Changes to a minibinder against ribonuclease P protein

The target was the ribonuclease P protein component from Buchnera aphidicola.

Target sequence: MYYVFLKKMKLLTSLHFKYVFNQANKVQCKELIILERKNFLMFSRLGISISKKKIKNSCKRNKIKRVIRESFRLVHKKLINSDFVVVVNTCSLSIDSKLLAKKLGELWVYYYQ

Starting binder sequence: EDFMEKDYEELSNSEKLALFEVGLIYAQQFVEEKGEDVTLEEVIEYLRENFEQGEQLAKVFENLDEFEDFIYSQ

Co-folded model of the target and the binder:
């Protein structure tokens, strides 16, 4: 799917071939994706990407970011040394921080050393 | 802490690759929602407008040539 899309864009075709073979690992549930890409550091790093289209209220987006950061803080020493991006592209998680924290905890386990 | 909150100029090539992968996921979702093929320029604007730190995502796609050698050296 990514390959066909990028081929039609042309500018990304040569990069996409190489990049697709080196695609980062991901784990996901319905509401969340955690992307992982090996870094060559002695620690893990966190990035957060949240859809403004799906979660329009900025207070809700900030609350989600705080939950994600706290979940990472609690487990980061147990994780493999990688760059992680937590992707939130659904409105279903904007309502319940406890559910978000539970699902994050379940997903982080896949990346434990 | 959150490397997506960095200015584009402060991102390492490894961090830019992570953002590129995020952007590819979003671009695929955009094409699926639109139901037709899109140009790179349409993807760049979509990323810039619809996501927190969308400017960093957009700049990665605007500047792919800058880290292309790094990608191929992996």
């Amino acid at each position: 799917m990514y390959y066909v899309f990028l081929k039609k864009m042309k500018l990304l075709t040569s990069l996409h071939f190489k990049y697709v073979f080196n695609q980062a690992n991901k784990v996901q549930c319905k509401e969340l994706i955690i992307l992982e890409r090996k870094n060559f550091l002695m620690f893990s790093r966190l990035g957060i990407s949240i859809s403004k289209k799906k979660i329009k209220n900025s207070c809700k987006r900030n609350k989600i970011k705080r939950v994600i950061r706290e979940s990472f803080r609690l487990v980061h020493k147990k994780l493999i040394n990688s760059d992680f991006v937590v992707v939130v592209n659904t409105c279903s998680l904007s309502i319940d921080s406890k559910l978000l924290a539970k699902k994050l905890g379940e997903l982080w386990v896949y990346y434990y050393q | 802490e959150d490397f997506m909150e960095k200015d584009y100029e402060e991102l390492s090539n490894s961090e830019k690759l992570a953002l590129f992968e995020v952007g590819l996921i979003y671009a695929q979702q955009f094409v699926e929602e639109k139901g037709e093929d899109v140009t790179l320029e349409e993807v760049i604007e979509y990323l810039r407008e619809n996501f927190e730190q969308g400017e960093q995502l957009a700049k990665v796609f605007e500047n792919l040539d800058e880290f292309e050698d790094f990608i191929y050296s992996q």

All structures and binding effects described here were computed rather than observed.

Mutant 1. With binder glutamate 1 changed to tyrosine and glutamate 21 to methionine, predicted binding held about level. Met21 still lay against target Ala24 and Arg37 but gave up the glutamate's salt bridge to Arg37 and hydrogen bonds to Tyr19 and Ala24. A new hydrogen bond from binder Gln74 to that arginine may have compensated, while position 1 remained peripheral. The starting design stayed the reference.

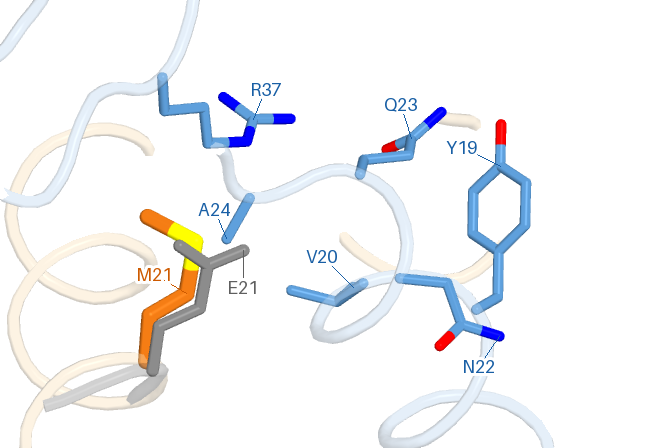
Glutamate 21 (gray) to methionine (orange), with target residues including Tyr19, Ala24 and Arg37 in blue. Dashes in these pictures mark polar contacts in a single prediction; the text follows the consensus of the predictions, so the two can differ.

Mutant 2. Changing glutamine 28 to tryptophan and asparagine 50 to isoleucine was likely a large setback. Gln28 had rested on target Met1 and Tyr2, and Asn50 had made backbone hydrogen bonds to target Lys52 and Lys53. Branched isoleucine may have distorted that backbone, but the mutant could not be placed reliably and neither change was isolated.

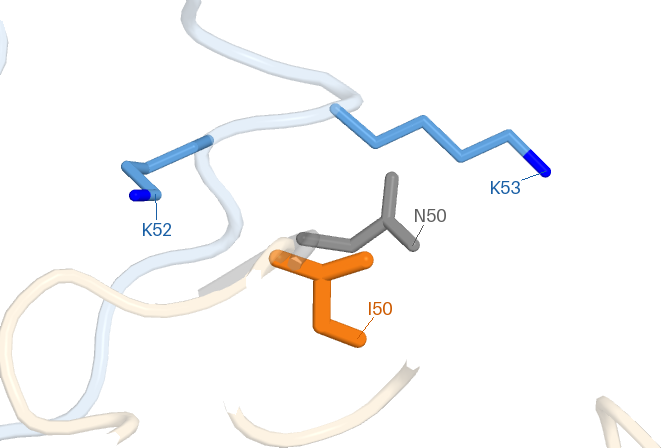
Asparagine 50 to isoleucine, with target Lys52 and Lys53.

Mutant 3. Against the target, the mutant with serine 14 and glutamine 74 both changed to tyrosine performed worse than the reference in prediction. Ser14 had hydrogen-bonded to target Asp83, whereas Gln74 only grazed the surface. A ring may not fit where the small serine sat, though the binding mode was too uncertain to tell.

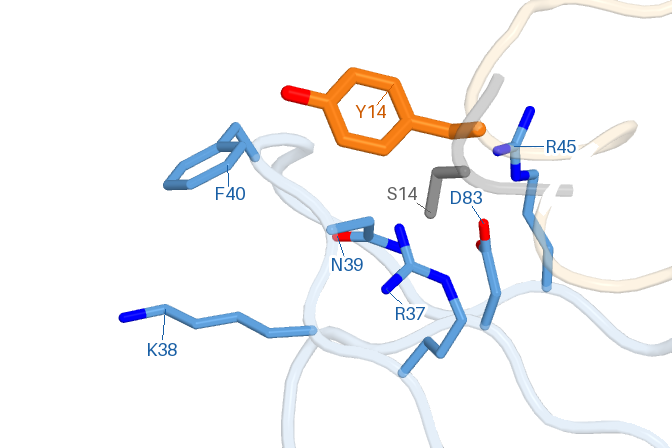
Serine 14 to tyrosine, with target Arg37, Arg45 and Asp83.

Mutant 4. Predicted binding with phenylalanine 51 changed to isoleucine improved greatly, and this mutant became the reference. Both side chains of this loop residue lay against target Ser51. Binder Gln29 gained a hydrogen bond to target Lys54, while binder Met4 and Tyr26 each lost some packing. The compact, branched isoleucine perhaps seated the loop better, although the contacts alone did not explain so large a gain.

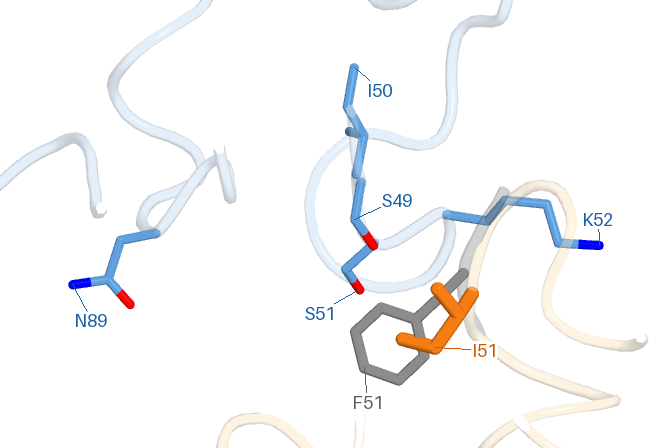
Phenylalanine 51 to isoleucine, with target Ser49, Ile50, Ser51 and Lys52.

Mutant 5. Changing glutamate 15 to aspartate and glutamate 21 to tryptophan was likely a major setback. Asp15 kept the salt bridge to target Arg45 but lost the packing against it. Trp21 traded the salt bridge to target Arg37 for contact with Phe21, Ala24 and Leu35, and binder Phe3 lost its backbone hydrogen bond to target Leu46. Since the methionine mutant had tolerated losing that bridge, the ring's bulk or the shorter acid at 15 seemed likelier causes.

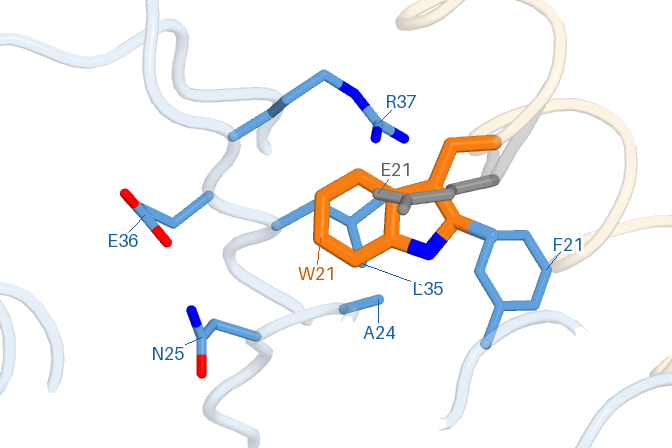
Glutamate 21 to tryptophan, with target Phe21, Ala24, Leu35 and Arg37.

Mutant 6. The mutant carrying glutamate 15 to proline and leucine 57 to arginine was predicted to perform far worse than the reference. No dependable complex emerged. Proline removed the charge that paired with target Arg45 and could have disturbed the first helix. Leu57 had scarcely reached target Ser49, so arginine there may instead have upset the binder's own fold.

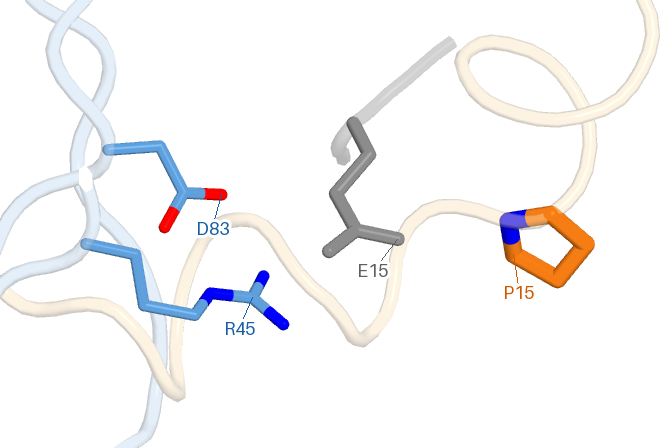
Glutamate 15 to proline, laid onto the earlier design's pose, with target Arg45 and Asp83.

Mutant 7. Computed binding with glutamate 49 changed to tryptophan worsened sharply. The glutamate had only brushed target Lys52, and the mutant's position on the target was uncertain. That slight contact hardly explained the loss, but removing an acid near lysines or crowding neighbouring binder Asn50 could have contributed.

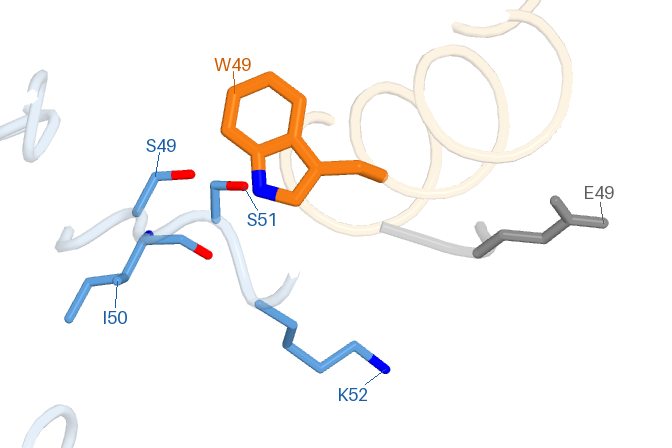
Glutamate 49 to tryptophan, laid onto the earlier design's pose, with target Ser51 and Lys52.

Mutant 8. Changing glutamate 21 and leucine 64 both to aspartate was likely an improvement, and the pair entered the reference. Asp21 kept the salt bridge to target Arg37 and now also nestled against Ala24 and Leu35. Asp64 reached target Tyr3, where leucine had made no lasting contact. Binder Ser12, Ala18 and Phe20 gained contacts with target Arg45, Arg37 and Leu6, respectively. The shorter acid may have let the first helix settle closer, though either change could have driven the gain.

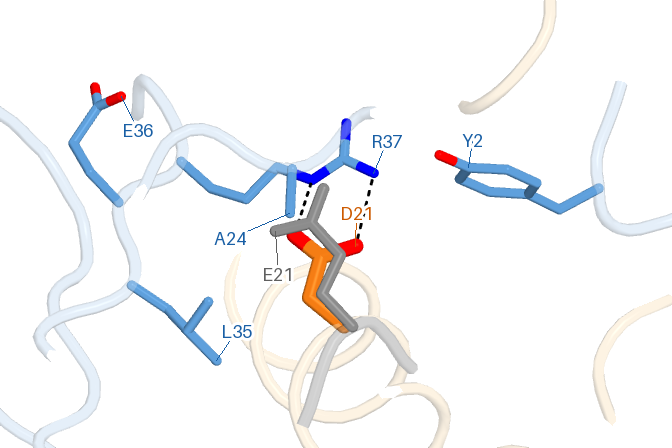
Glutamate 21 to aspartate, with target Ala24, Leu35 and Arg37.

Mutant 9. The mutant with glutamate 33 changed to tyrosine and leucine 40 to tryptophan fared far worse than the reference in the model. Tyr33 could not replace the salt bridge to target Lys53. Trp40 pressed on target Leu12, which leucine had only skimmed, but binder Phe20 and Glu68 lost contact with target Leu6 and Tyr3. The added packing apparently did not cover these losses.

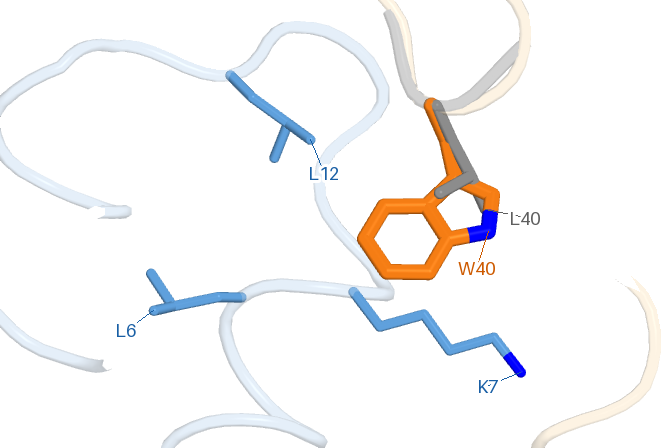
Leucine 40 to tryptophan, with target Leu6, Lys7 and Leu12.

Mutant 10. With leucine 17 changed to aspartate and valine 43 to phenylalanine, predicted binding worsened. Asp17 lay against target Arg37 as leucine had, but formed no salt bridge to offset the lost hydrophobic surface. Neither residue at 43 touched the target consistently. Nearby contacts were reshuffled, and binder Val38 lost a backbone hydrogen bond to target Leu12, perhaps because the larger ring nudged the helices.

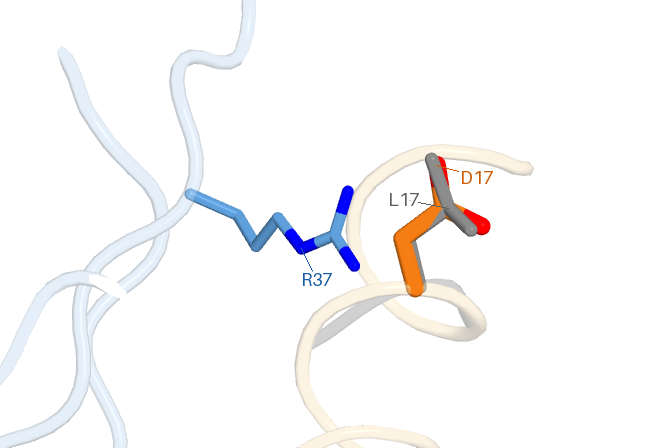
Leucine 17 to aspartate, with target Arg37.

Mutant 11. Changing phenylalanine 3 to arginine and glutamate 15 to lysine was likely a severe setback. Phe3 had covered target Arg45, Leu46, Gly47, Asp83 and Val85, and Glu15 had paired with Arg45. The mutant had no trustworthy placement, plausibly because it removed an aromatic anchor and brought two positive charges toward that arginine.

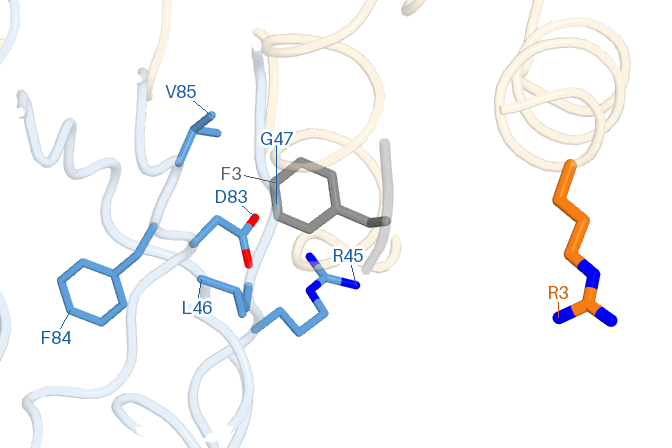
Phenylalanine 3 to arginine, laid onto the earlier design's pose, with target Arg45, Leu46, Gly47 and Val85.

Mutant 12. Against the target, the mutant returning isoleucine 51 to phenylalanine was computed to perform far worse than the reference. Contact with target Ser51 persisted, but binder Ala18, Phe20 and Leu24 came away from target Arg37, Leu6 and Phe21. This agreed with mutant 4 and suggested that the loop residue influenced how the first helix sat.

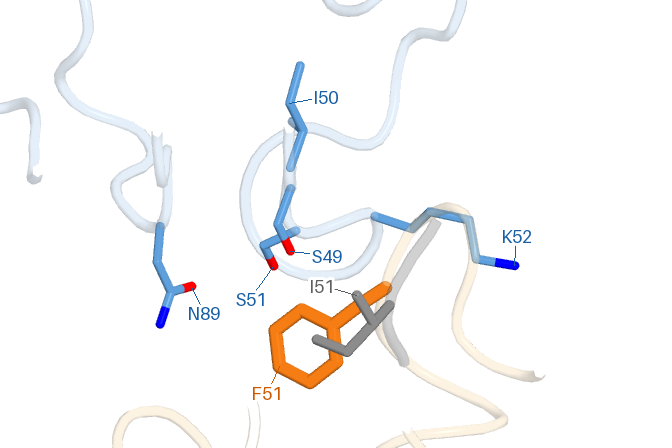
Isoleucine 51 to phenylalanine, with target Ser49, Ile50, Ser51 and Lys52.

Mutant 13. Predicted binding with valine 22 changed to threonine and tyrosine 46 to glutamine fell steeply. Val22 had sat on target Leu35, Val85 and Val87, a hydrophobic patch on the sheet where a hydroxyl would probably lack a partner. Tyr46, only marginally touching target Lys53, may have supported the binder's fold. The modelled complex was too doubtful to separate these effects.

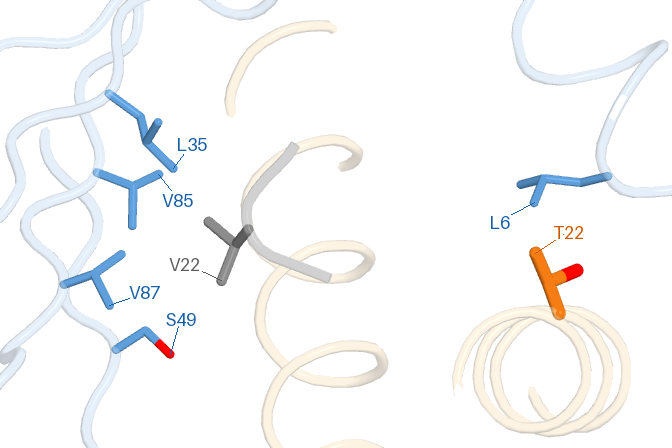
Valine 22 to threonine, laid onto the earlier design's pose, with target Leu35, Val85 and Val87.

Mutant 14. Changing threonine 39 to isoleucine and isoleucine 51 to leucine was likely a large step back. Position 39 lost its faint contact with target Lys10 and Leu11. Leu51 still met target Ser51, but binder Asn50 lost its backbone hydrogen bond to target Lys53. Like the phenylalanine results, this hinted that the loop preferred branching close to the backbone, although the change at 39 may have contributed.

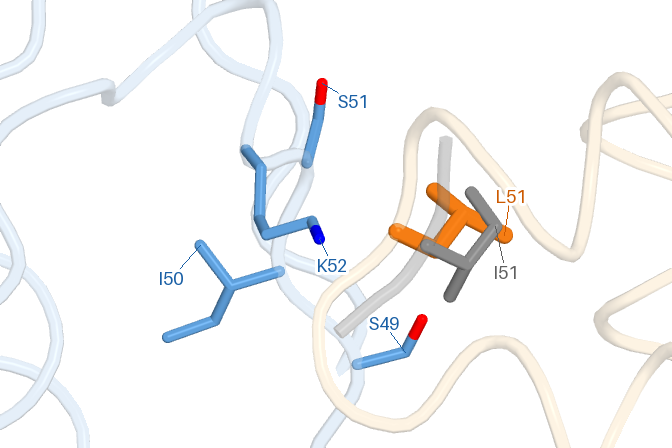
Isoleucine 51 to leucine, with target Ile50, Ser51 and Lys52.

Mutant 15. The mutant with methionine 4 changed to proline and valine 31 to isoleucine was predicted to do far worse than the reference. Pro4 gave up methionine's contacts with target Gly47 and Ile48, and binder Asp2 and Phe3 lost part of their hold, as if proline had bent the segment away from the strand. Ile31 kept contact with target Phe17 but not Ser14.

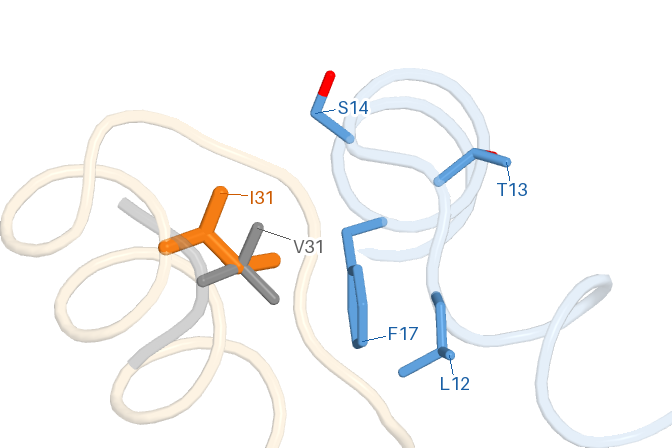
Valine 31 to isoleucine, with target Ser14 and Phe17.

Mutant 16. Modelled binding with asparagine 50 changed to aspartate worsened greatly. The binder shifted, position 50 lost its backbone hydrogen bonds to target Lys52 and Lys53, and binder Asp2 and Phe3 lost contacts too. Nearby lysines might seem to invite an acid, but this result, consistent with mutant 2, suggested that asparagine helped maintain the local backbone shape.

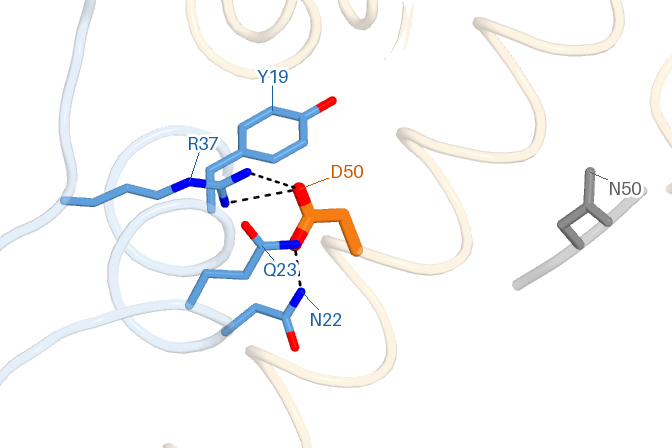
Asparagine 50 to aspartate, with the old binder laid onto the new pose and target Tyr19, Asn22, Gln23 and Arg37.

Mutant 17. Changing alanine 18 to methionine and glutamate 52 to aspartate was likely an improvement, and both were kept. Alanine had touched only target Arg37, whereas Met18 spread across Leu35, Glu36, Arg37, Asp83 and Val85. Asp52 retained the backbone hydrogen bond to target Ile50 and the salt bridges to Arg61 and Lys65, and added packing against Arg61. The binder shifted, and its Ser12 and Ser14 lost hydrogen bonds. Fuller coverage of the sheet was a plausible benefit, though neither change was tested alone.

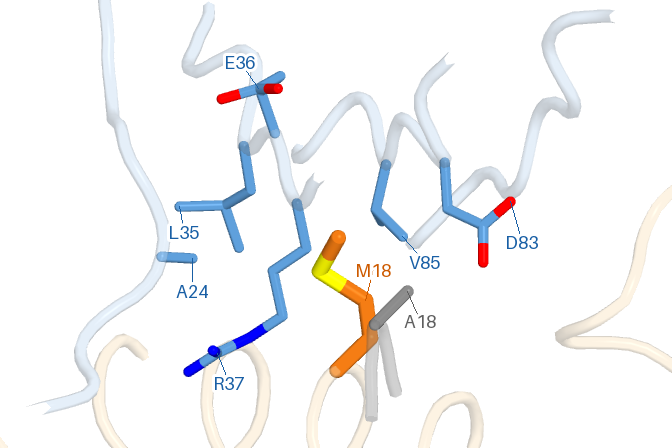
Alanine 18 to methionine, with target Leu35, Glu36, Arg37, Asp83 and Val85.

Mutant 17 was the best design overall, predicted to bind far better than the start and with a confidently modelled interface. It carried Met18, Asp21, Ile51, Asp52 and Asp64.

Final binder sequence: EDFMEKDYEELSNSEKLMLFDVGLIYAQQFVEEKGEDVTLEEVIEYLRENIDQGEQLAKVFENDDEFEDFIYSQ

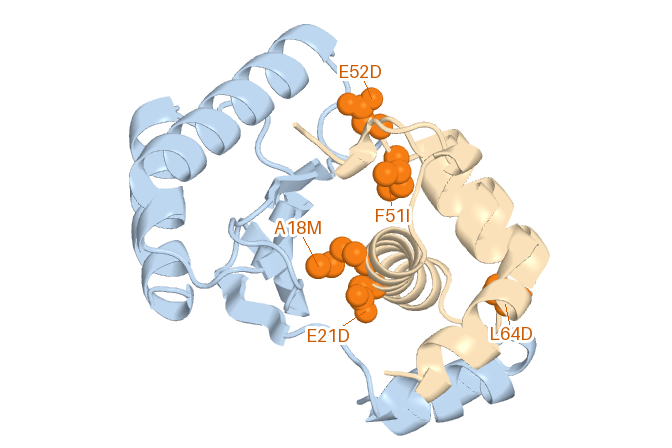
The final complex, with the target pale blue, the binder pale orange and side chains that differ from the start as orange spheres.

The predictions favored hydrophobic cover for the target's sheet, with binder Phe3 over target Gly47 and Val85, and binder Met18, Val22 and Ile25 across the patch formed by target Leu35, Val85 and Val87. Around it they favored acids facing basic residues: binder Asp2 and Glu5 at target Arg69, Glu15 at Arg45, Asp21 at Arg37, Glu33 at Lys53, and Asp52 at Arg61 and Lys65. Backbone hydrogen bonds from binder residues 2, 3, 50 and 52 completed the grip. The clearest single-change preferences were isoleucine over phenylalanine at binder position 51, asparagine over aspartate at 50, and glutamate over tryptophan at 49.

Less certainly, because the changes came in pairs, the predictions argued against proline at binder positions 4 and 15, positive charge facing target Arg45, polar replacements at binder 17 and 22, and large rings at binder 14, 21, 28, 33, 40 and 43.